The starting design was a 67-residue helical minibinder directed at a DUF4411 family protein from Betaproteobacteria. All structures and outcomes described here were computed, and none was measured in an assay.

Target sequence: MVMKTQYLLDANVLMEAKRRYYRFGLCPGFWDCIAWQYKQGTLGSIDRIKKEIDHGKDDLTQWAKSSAPKGFFAATTEPDVAAWFGQMVAWTQAEKQYHPEDKAEFAAGNDGWLIAYAKQHGLTVVTHETFDANIKNRVKIPNVCIAFDVPYIDTFDMLEALNTQFNWKNT

Starting design: MSPAERIKRKFSPEIQENLLDVLEAALSREPGSEEAFNGFKAILRSFGSPDSDIEYFKERYRERIRQ

Folding the sequences together gives this model.
């Protein structure tokens, strides 16, 4: 029996956490929390997101390399995930809403793999992108998620859903 | 125009790499599973490519694993 929702984090969630909201020196508790939550089976990401992070040379890159739990970045080589990715790319190509170069960027990128992995495994995508029914100049994660019945939320709503509390030490 | 030239004009290097990854995933299934290739064929058809373009990508995959 599945008793909890599993969350799948996009690259921007981790990058904004490191850059803005939960810098490693400011809130190490966030990084401990996501590592612990992974071990409980609640959240993770995919190998293609790790590759994006690996292009950097900062503390997030080091975390992804050395500190992230083994298996936090799941492999996307499953045939059924690839099949969903193909269907999502085909959907964007058939949509008259989007410009051809933006459809090509989606086909070239990792967003489709993230959503495909979430679709195949019944996961919720965690993203800070917002839905825009009329957008033409970008294939956004929420737009594809809605088309394929994949739920999504942002980091802050995820942390609330997990009953997360961060505290400080008076030292 | 050769299939290779047509494919290079139609698909960016990044899209070609994603197509190879989809093909690799499909080939990792047991032999004879036609459904494993549905994603790959959907991408080809959505770009207006014939299903036979899969043969070019199969050769690219053989090159990839030879290295």
């Amino acid at each position: 029996m599945v008793m909890k929702t599993q969350y799948l984090l996009d690259a921007n969630v981790l990058m904004e956490a490191k850059r803005r909201y939960y810098r490693f020196g400011l809130c190490p508790g966030f990084w401990d929390c996501i590592a612990w939550q992974y071990k409980q089976g609640t959240l993770g990401s995919i190998d293609r997101i790790k590759k994006e992070i690996d292009h950097g040379k900062d503390d997030l890159t080091q975390w992804a390399k050395s500190s992230a739990p083994k298996g936090f970045f799941a492999a996307t080589t499953e045939p059924d995930v690839a099949a969903w990715f193909g269907q999502m790319v085909a959907w964007t190509q058939a949509e008259k809403q989007y410009h051809p170069e933006d459809k090509a960027e989606f086909a070239a990128g990792n967003d489709g793999w993230l959503i495909a992995y979430a679709k195949q495994h019944g996961l919720t995508v965690v993203t800070h992108e917002t839905f825009d029914a009329n957008i033409k100049n970008r294939v956004k994660i929420p737009n594809v998620c809605i088309a394929f019945d994949v739920p999504y939320i942002d980091t802050f709503d995820m942390l609330e859903a997990l009953n997360t509390q961060f505290n400080w030490k008076n030292t | 125009m050769s299939p290779a030239e047509r494919i290079k004009r139609k698909f960016s290097p990044e899209i070609q790499e994603n197509l190879l990854d989809v093909l690799e995933a499909a080939l990792s299934r047991e032999p004879g599973s036609e459904e494993a290739f549905n994603g790959f064929k959907a991408i080809l058809r959505s770009f207006g490519s014939p299903d036979s373009d899969i043969e070019y990508f199969k050769e690219r995959y053989r090159e990839r694993i030879r290295q």

The binder lay against the target through its second and third helices. On helix 2, Glu14 touched target Ala108, and Ile15 covered target Ala104, Ala107 and Ala108. Binder Asn18 hydrogen-bonded to the target's Arg48 and Trp113 and to the backbone of its Ala107, Ala108 and Gly109. Binder Asp21 formed a salt bridge with target Arg48, while binder Val22 rested on target Phe85 and Trp113.

Further along, binder Ala25 and the loop residue Arg29 met target Pro79, with the arginine also pairing with target Asp80. From helix 3, Ile43 reached target Gly86 and Val89, Ser46 reached target Ala90 and Gln93, and Phe47 reached target Gln93 and Ala107. Each variant was made from the working design, the best one so far, and compared with it. All mutations were in the binder.

The first variant, Ser46→Asp, was predicted to compromise binding severely. The aspartate kept the serine's contact with target Ala90 but lost Gln93. A carboxylate is costly to strip of water, and this uncharged stretch of target helix probably offered little in return.

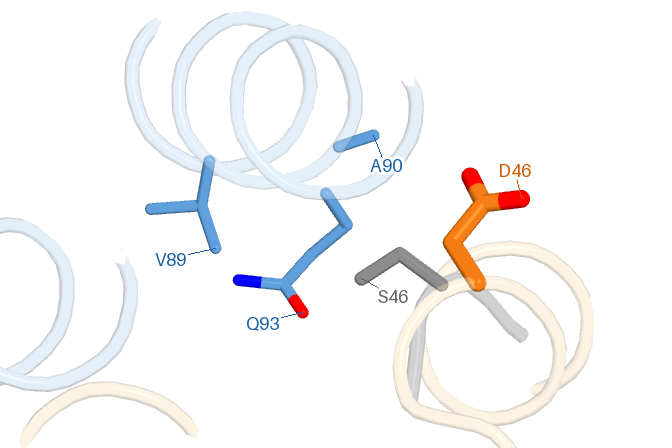
Ser46→Asp near target Val89, Ala90 and Gln93, with the old side chain in gray, the new one in orange and target residues in blue. Each close-up shows one of several predicted models, with close polar atoms joined by dashes; the text goes by what most predictions agree on, which may be fewer bonds.

Ser46→Trp was expected to weaken binding. The indole left target Ala90, spread over Val89, Gln93 and Lys103, and hydrogen-bonded to Gln93. Elsewhere, binder Ile15 lost target Ala104, binder Phe47 lost target Gln93, and the salt bridge from binder Arg29 broke. The large ring may have made its contacts at its neighbors' expense.

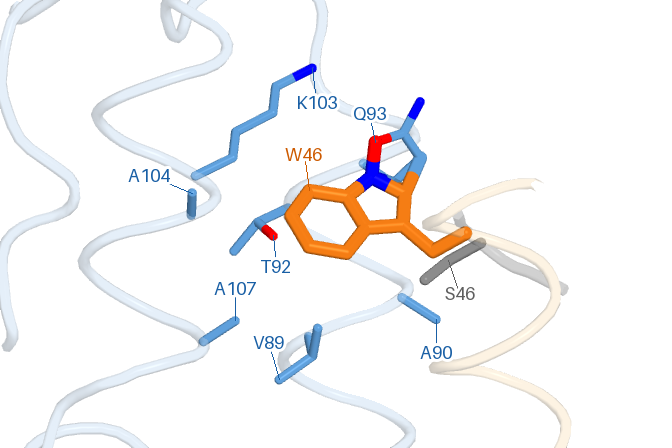
Ser46→Trp among target Val89, Ala90, Gln93 and Lys103.

Predicted binding after Arg29→Gln was essentially unchanged. Glutamine still lay against target Pro79 but could not form the salt bridge with Asp80. That pair apparently contributed little, as is common for charges exposed to water.

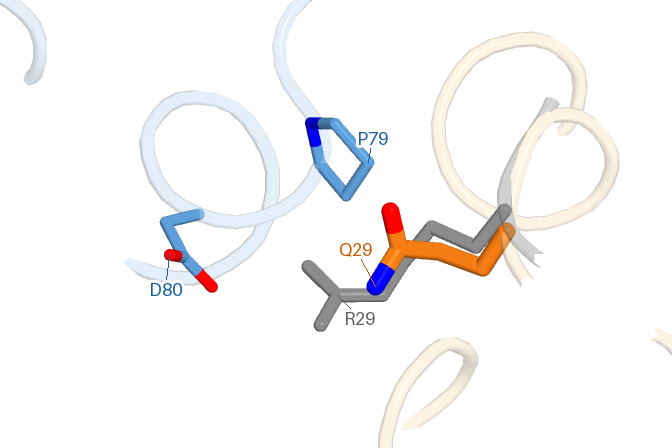
Arg29→Gln beside target Pro79 and Asp80.

Ile43→Thr pushed predicted binding sharply upward and became the working design. Threonine kept the contact with target Val89, and where isoleucine had simply rested on Gly86, it hydrogen-bonded to that residue's backbone. Binder Ser33 and Ala36 also came against target Pro79, while binder Arg29 lost its salt bridge. The smaller side chain may have let the binder settle differently, so the gain could not be assigned to the hydrogen bond alone.

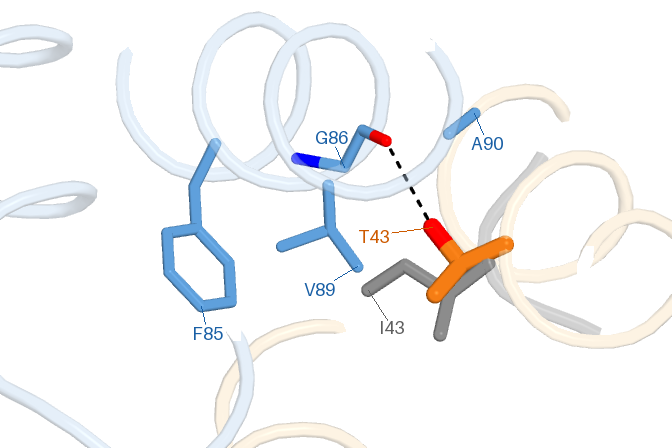
Ile43→Thr with target Phe85, Gly86, Val89 and Ala90.

Against this working design, Ala36→Val likely tied on binding. The helix 3 alanine had touched target Pro79, whereas valine found no lasting partner. Binder Ser33 also left Pro79, and binder Thr43 lost both its hydrogen bond and target Val89, although Arg29 regained its salt bridge. The tie cast doubt on how much the threonine's hydrogen bond was worth.

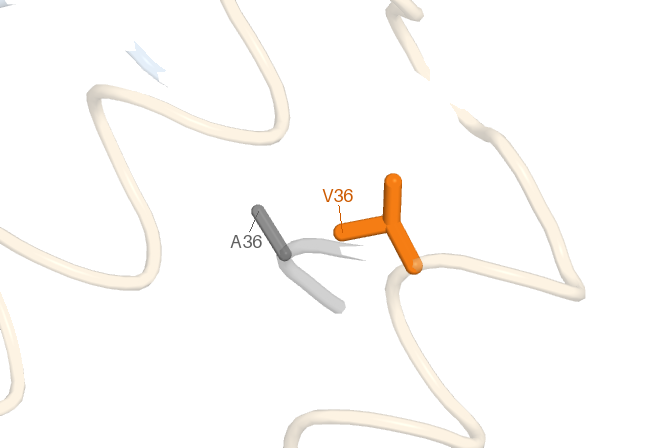
Ala36→Val, with the old binder laid onto the new pose and no target residue close enough to be drawn.

If Arg29→Glu were made, the models suggested, binding would probably be untouched. Both side chains lay against target Pro79. With positive, neutral and negative residues all tolerated, this loop position seemed indifferent to charge despite the nearby target Asp80.

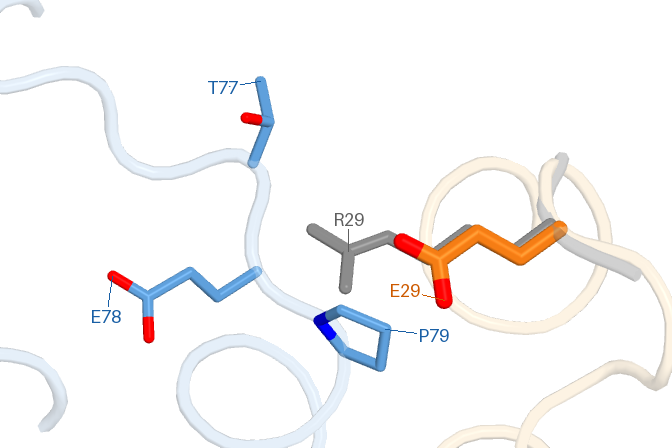
Arg29→Glu near target Thr77, Glu78 and Pro79.

Ala42→Leu was expected to improve binding, and it joined Thr43 in the working design. The alanine on helix 3 had only grazed target Ala90, while leucine reached far enough to rest on both Gln87 and Ala90. Leucine suits helices well, and it plausibly buried more surface without disturbing the other contacts.

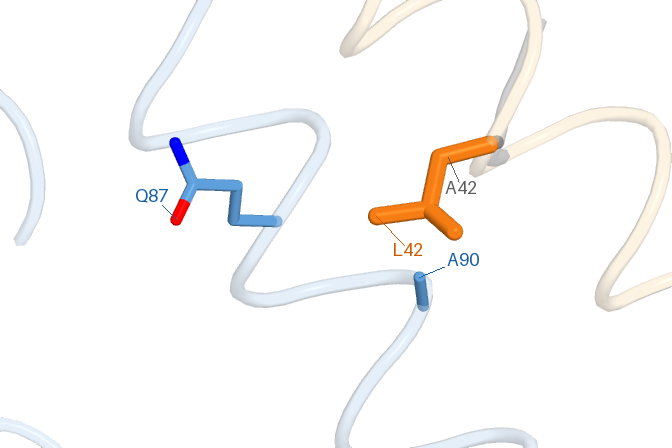
Ala42→Leu against target Gln87 and Ala90.

Modelled binding after Arg9→Ala/Glu35→Arg/Thr43→Ile was improved, and all three mutations were carried forward. Position 9, on helix 1, had no stable target contact before or after. On helix 3, Glu35 had placed a negative charge near target Asp80, and arginine turned that repulsion into a salt bridge. The restored Ile43 gave up the backbone hydrogen bond but covered target Phe85, Gly86 and Val89, while binder Leu42 lost target Ala90.

The charge reversal was an appealing explanation, but no variant isolated it. The result also showed that a design could advance without the threonine that had helped earlier.

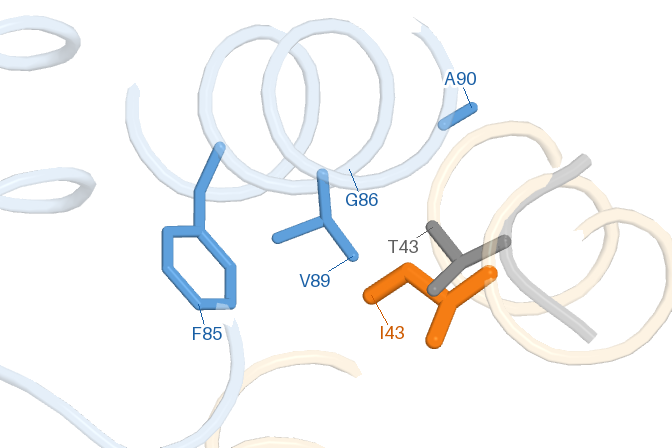
Thr43→Ile with target Phe85, Gly86, Val89 and Ala90.

Glu30→Met moved predicted binding neither up nor down. In the working design, this loop glutamate had come to lie on target Pro79. Methionine did the same, and binder Ala25 regained contact with the proline. A more hydrophobic side chain seemed to offer no advantage at this edge of the interface.

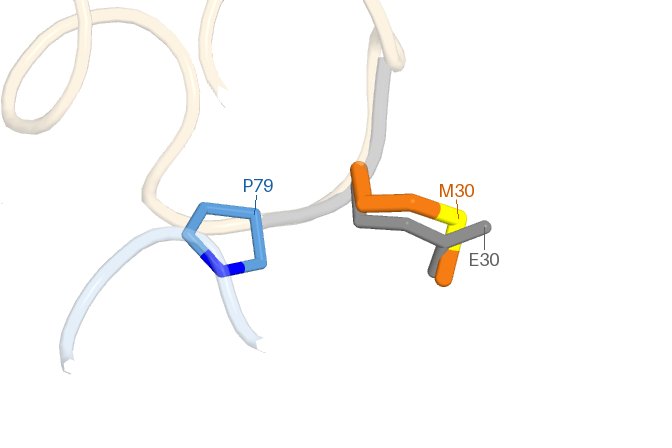
Glu30→Met beside target Pro79.

Against the working design, Ser12→Pro/Asp21→Pro/Phe47→Leu likely lost by a wide margin on predicted binding. The loop serine had only brushed target Ala108, and proline there made no stable contact. Pro21 still touched target Trp113 but lost the salt bridge to Arg48, and Leu47 held neither of the phenylalanine's partners, target Gln93 and Ala107. Binder Ile15 also slipped off target Ala104 and Ala107, though a few contacts formed elsewhere. Proline lacks the backbone NH that a helix needs, so distortion of helix 2 may have added to these losses.

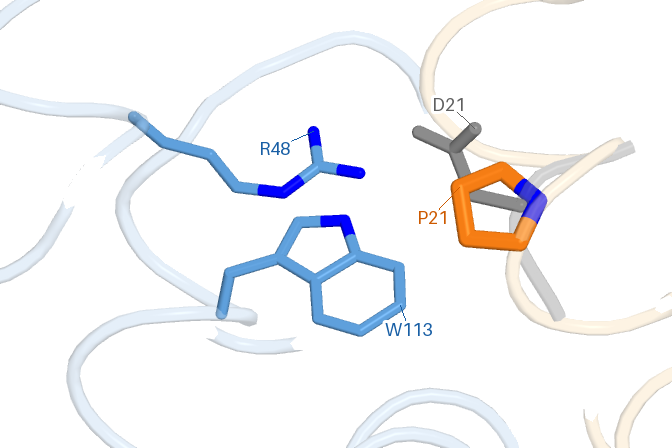
Asp21→Pro near target Arg48 and Trp113.

With Glu30→Arg, computed binding would probably stay about the same. Arginine kept the contact with target Pro79 and added a hydrogen bond to the backbone of Thr77, while binder Ala25 again met the proline. A bond made by a flexible side chain at the rim may barely repay the cost of holding it still.

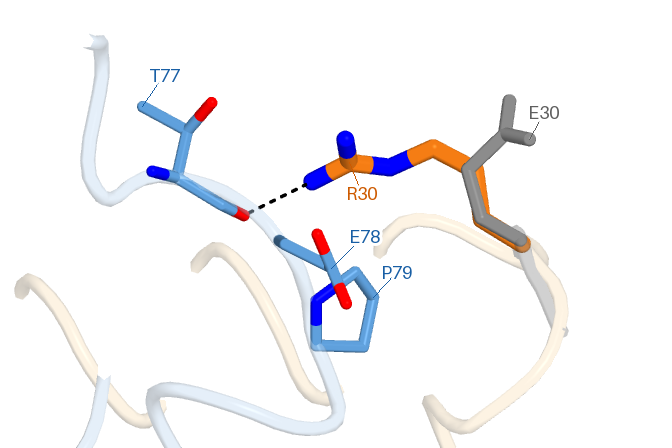
Glu30→Arg with target Thr77, Glu78 and Pro79.

Ile15→Val/Glu30→His/Gly32→Ala was expected to weaken binding greatly. The shorter Val15 kept target Ala107 and Ala108 but no longer reached Ala104. His30 stayed on target Pro79, and Ala32 pressed on target Pro79 and Asp80, which the loop glycine had only skimmed. Binder Ala25 and Leu42 gained contacts, but Asn18 lost its hydrogen bond to target Gly109. Since position 30 had tolerated other changes, poorer packing at 15 or the loss of glycine's flexibility seemed the likelier causes.

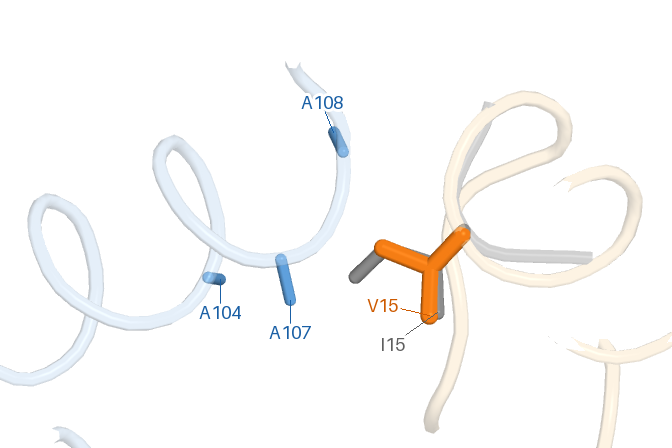
Ile15→Val over target Ala104, Ala107 and Ala108.

Predicted binding after Ile15→Phe/Asn18→Lys/Ser46→Tyr was greatly reduced. The variant could not be placed reliably on the target, so its contacts were unknown. Lysine cannot reproduce the donor and acceptor pattern of the Asn18 amide, and it would bring a positive charge toward target Arg48. The rings at 15 and 46 might also have crowded sites that had held smaller side chains.

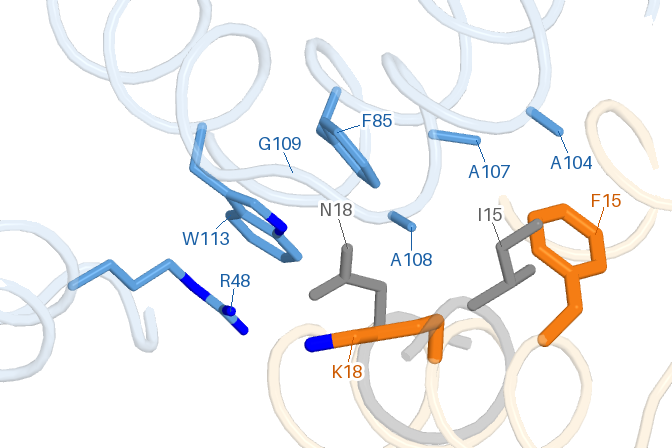
Asn18→Lys and Ile15→Phe, with target Arg48, Phe85, Ala104, Ala107, Ala108 and Trp113.

Asn18→Phe/Asp21→Ala/Val22→Tyr drove predicted binding steeply downward, and the binder's position was again uncertain. The mutations removed both the asparagine's hydrogen-bonding group and the charge that had paired with target Arg48. They also put a large ring where valine had fitted against target Ala82, Phe85 and Trp113. Any of these changes could have unseated helix 2.

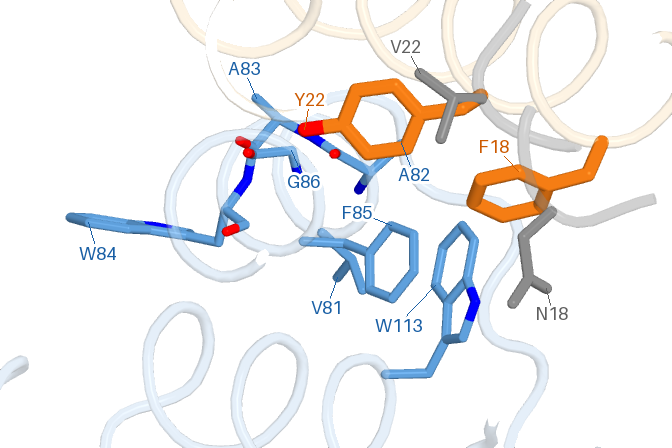
Asn18→Phe and Val22→Tyr near target Ala82, Phe85 and Trp113, with the variant laid onto the earlier design's pose.

Against the working design, Ala36→Lys/Leu42→Ile/Ser46→Gln was predicted to lose heavily, with no trustworthy model of the complex. The original residues, all on helix 3, had touched target Pro79, Gln87, and Ala90 with Gln93, respectively. Lysine and glutamine needed more room than the residues they replaced, and isoleucine branches closer to the backbone than leucine. A poorer fit was plausible, but the cause could not be singled out.

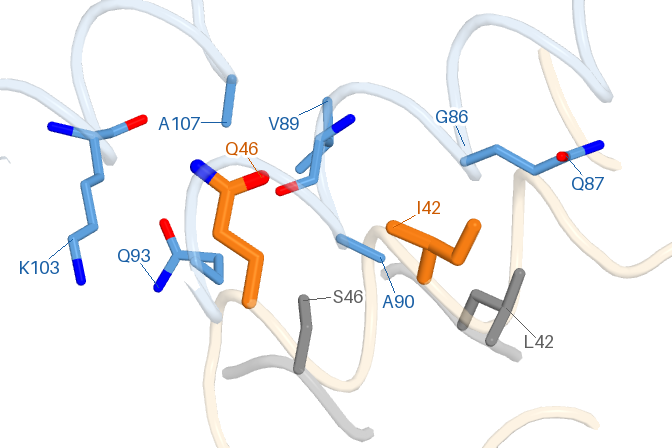
Ser46→Gln and Leu42→Ile near target Gln87, Ala90 and Gln93, with the variant laid onto the earlier design's pose.

If Asp21→Val/Gly32→Leu/Phe47→Gly were made, modelled binding would probably be badly compromised. Val21 kept target Trp113 but could not pair with Arg48, and neither Leu32 nor Gly47 held a stable contact. Binder Asn18 lost its bond to target Gly109, and binder Glu30 and Leu42 lost their contacts. Gains around target Pro79, Asp80 and Ala83 apparently did not compensate. As in the variant carrying Pro21 and Leu47, the salt bridge and the aromatic ring disappeared together, so their effects could not be separated.

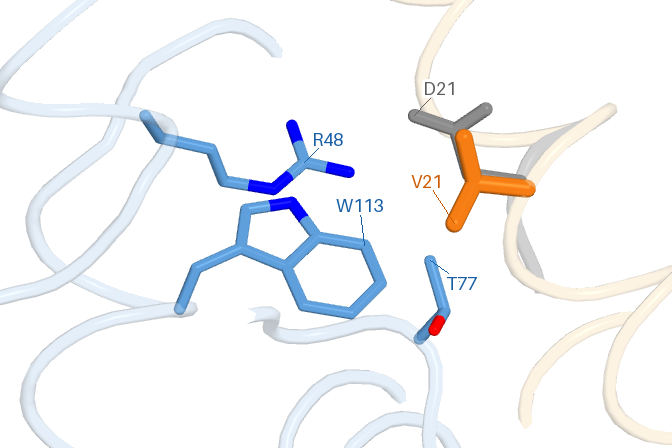
Asp21→Val with target Arg48, Thr77 and Trp113.

Phe47→His was expected to leave binding about as it was. Histidine lost target Ala107 but stayed against Gln93 and hydrogen-bonded to it. Binder Arg29 and Ser33 replaced Glu30 on target Pro79, and binder Arg35 touched target Ala83. A flat ring beside the glutamine seemed sufficient, with polar contact perhaps offsetting the lost packing.

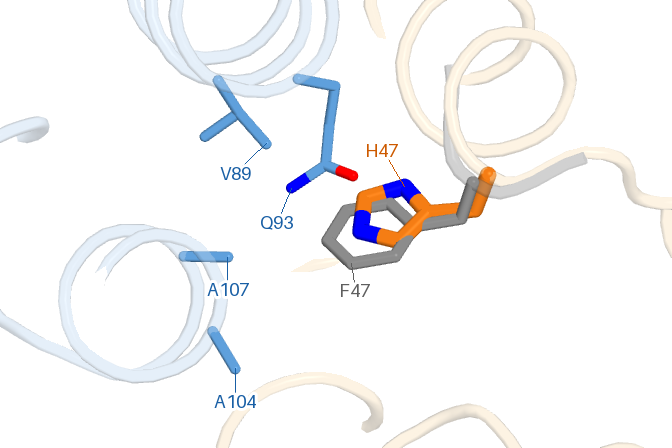
Phe47→His near target Val89, Gln93, Ala104 and Ala107.

Predicted binding after Ile15→Trp was reduced. Despite its size, tryptophan touched only target Ala107 and Ala108, losing Ala104 just as valine had. This suggested that the alanine patch responded to side-chain shape more than to bulk.

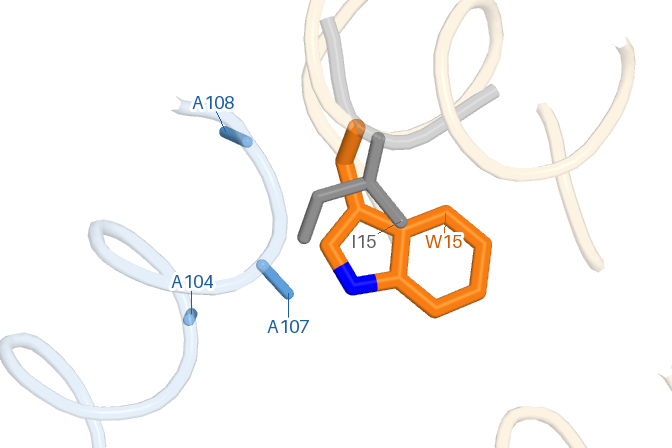
Ile15→Trp over target Ala104, Ala107 and Ala108.

The best design overall carried Arg9→Ala/Glu35→Arg/Ala42→Leu, with position 43 back at its original isoleucine. It was predicted to bind far better than the starting design, and its interface was modelled with confidence.

Final design: MSPAERIKAKFSPEIQENLLDVLEAALSREPGSERAFNGFKLILRSFGSPDSDIEYFKERYRERIRQ

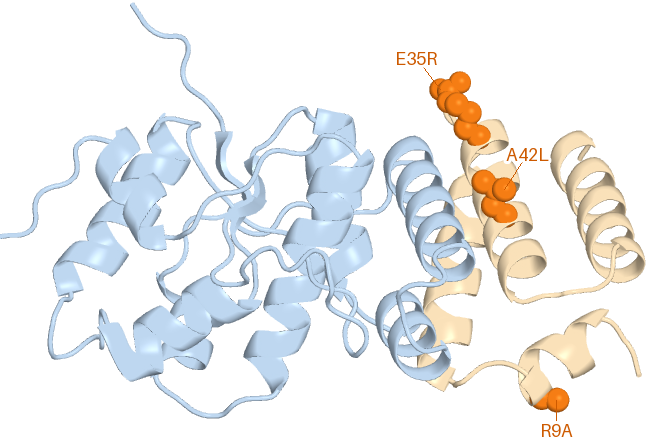
The whole final complex, with the target in pale blue, the binder in pale orange and the side chains that differ from the start as orange spheres.

For this target, the predictions favored keeping the core of binder helix 2. That meant Ile15 on the target's alanine patch, the Asn18 amide bonded to target Arg48, Trp113 and nearby backbone, an acidic Asp21 facing target Arg48, and a compact Val22 against target Phe85 and Trp113. The case for positions 18, 21 and 22 rested on their contacts and on combined mutations only.

On helix 3, the predictions favored leucine at 42 reaching target Gln87, a small serine at 46, and phenylalanine or histidine at 47 beside target Gln93. Position 43 accepted either branched residue tried, threonine or isoleucine, depending on its surroundings. Arginine at 35 suited target Asp80, though it was never tested alone, while loop positions 29 and 30 tolerated varied side chains and gained nothing from them.

The clearest things to avoid were aspartate or tryptophan at 46 and tryptophan at 15. Every variant that replaced binder Asn18, Asp21 or Gly32 was also predicted to bind far worse, although each carried other mutations as well.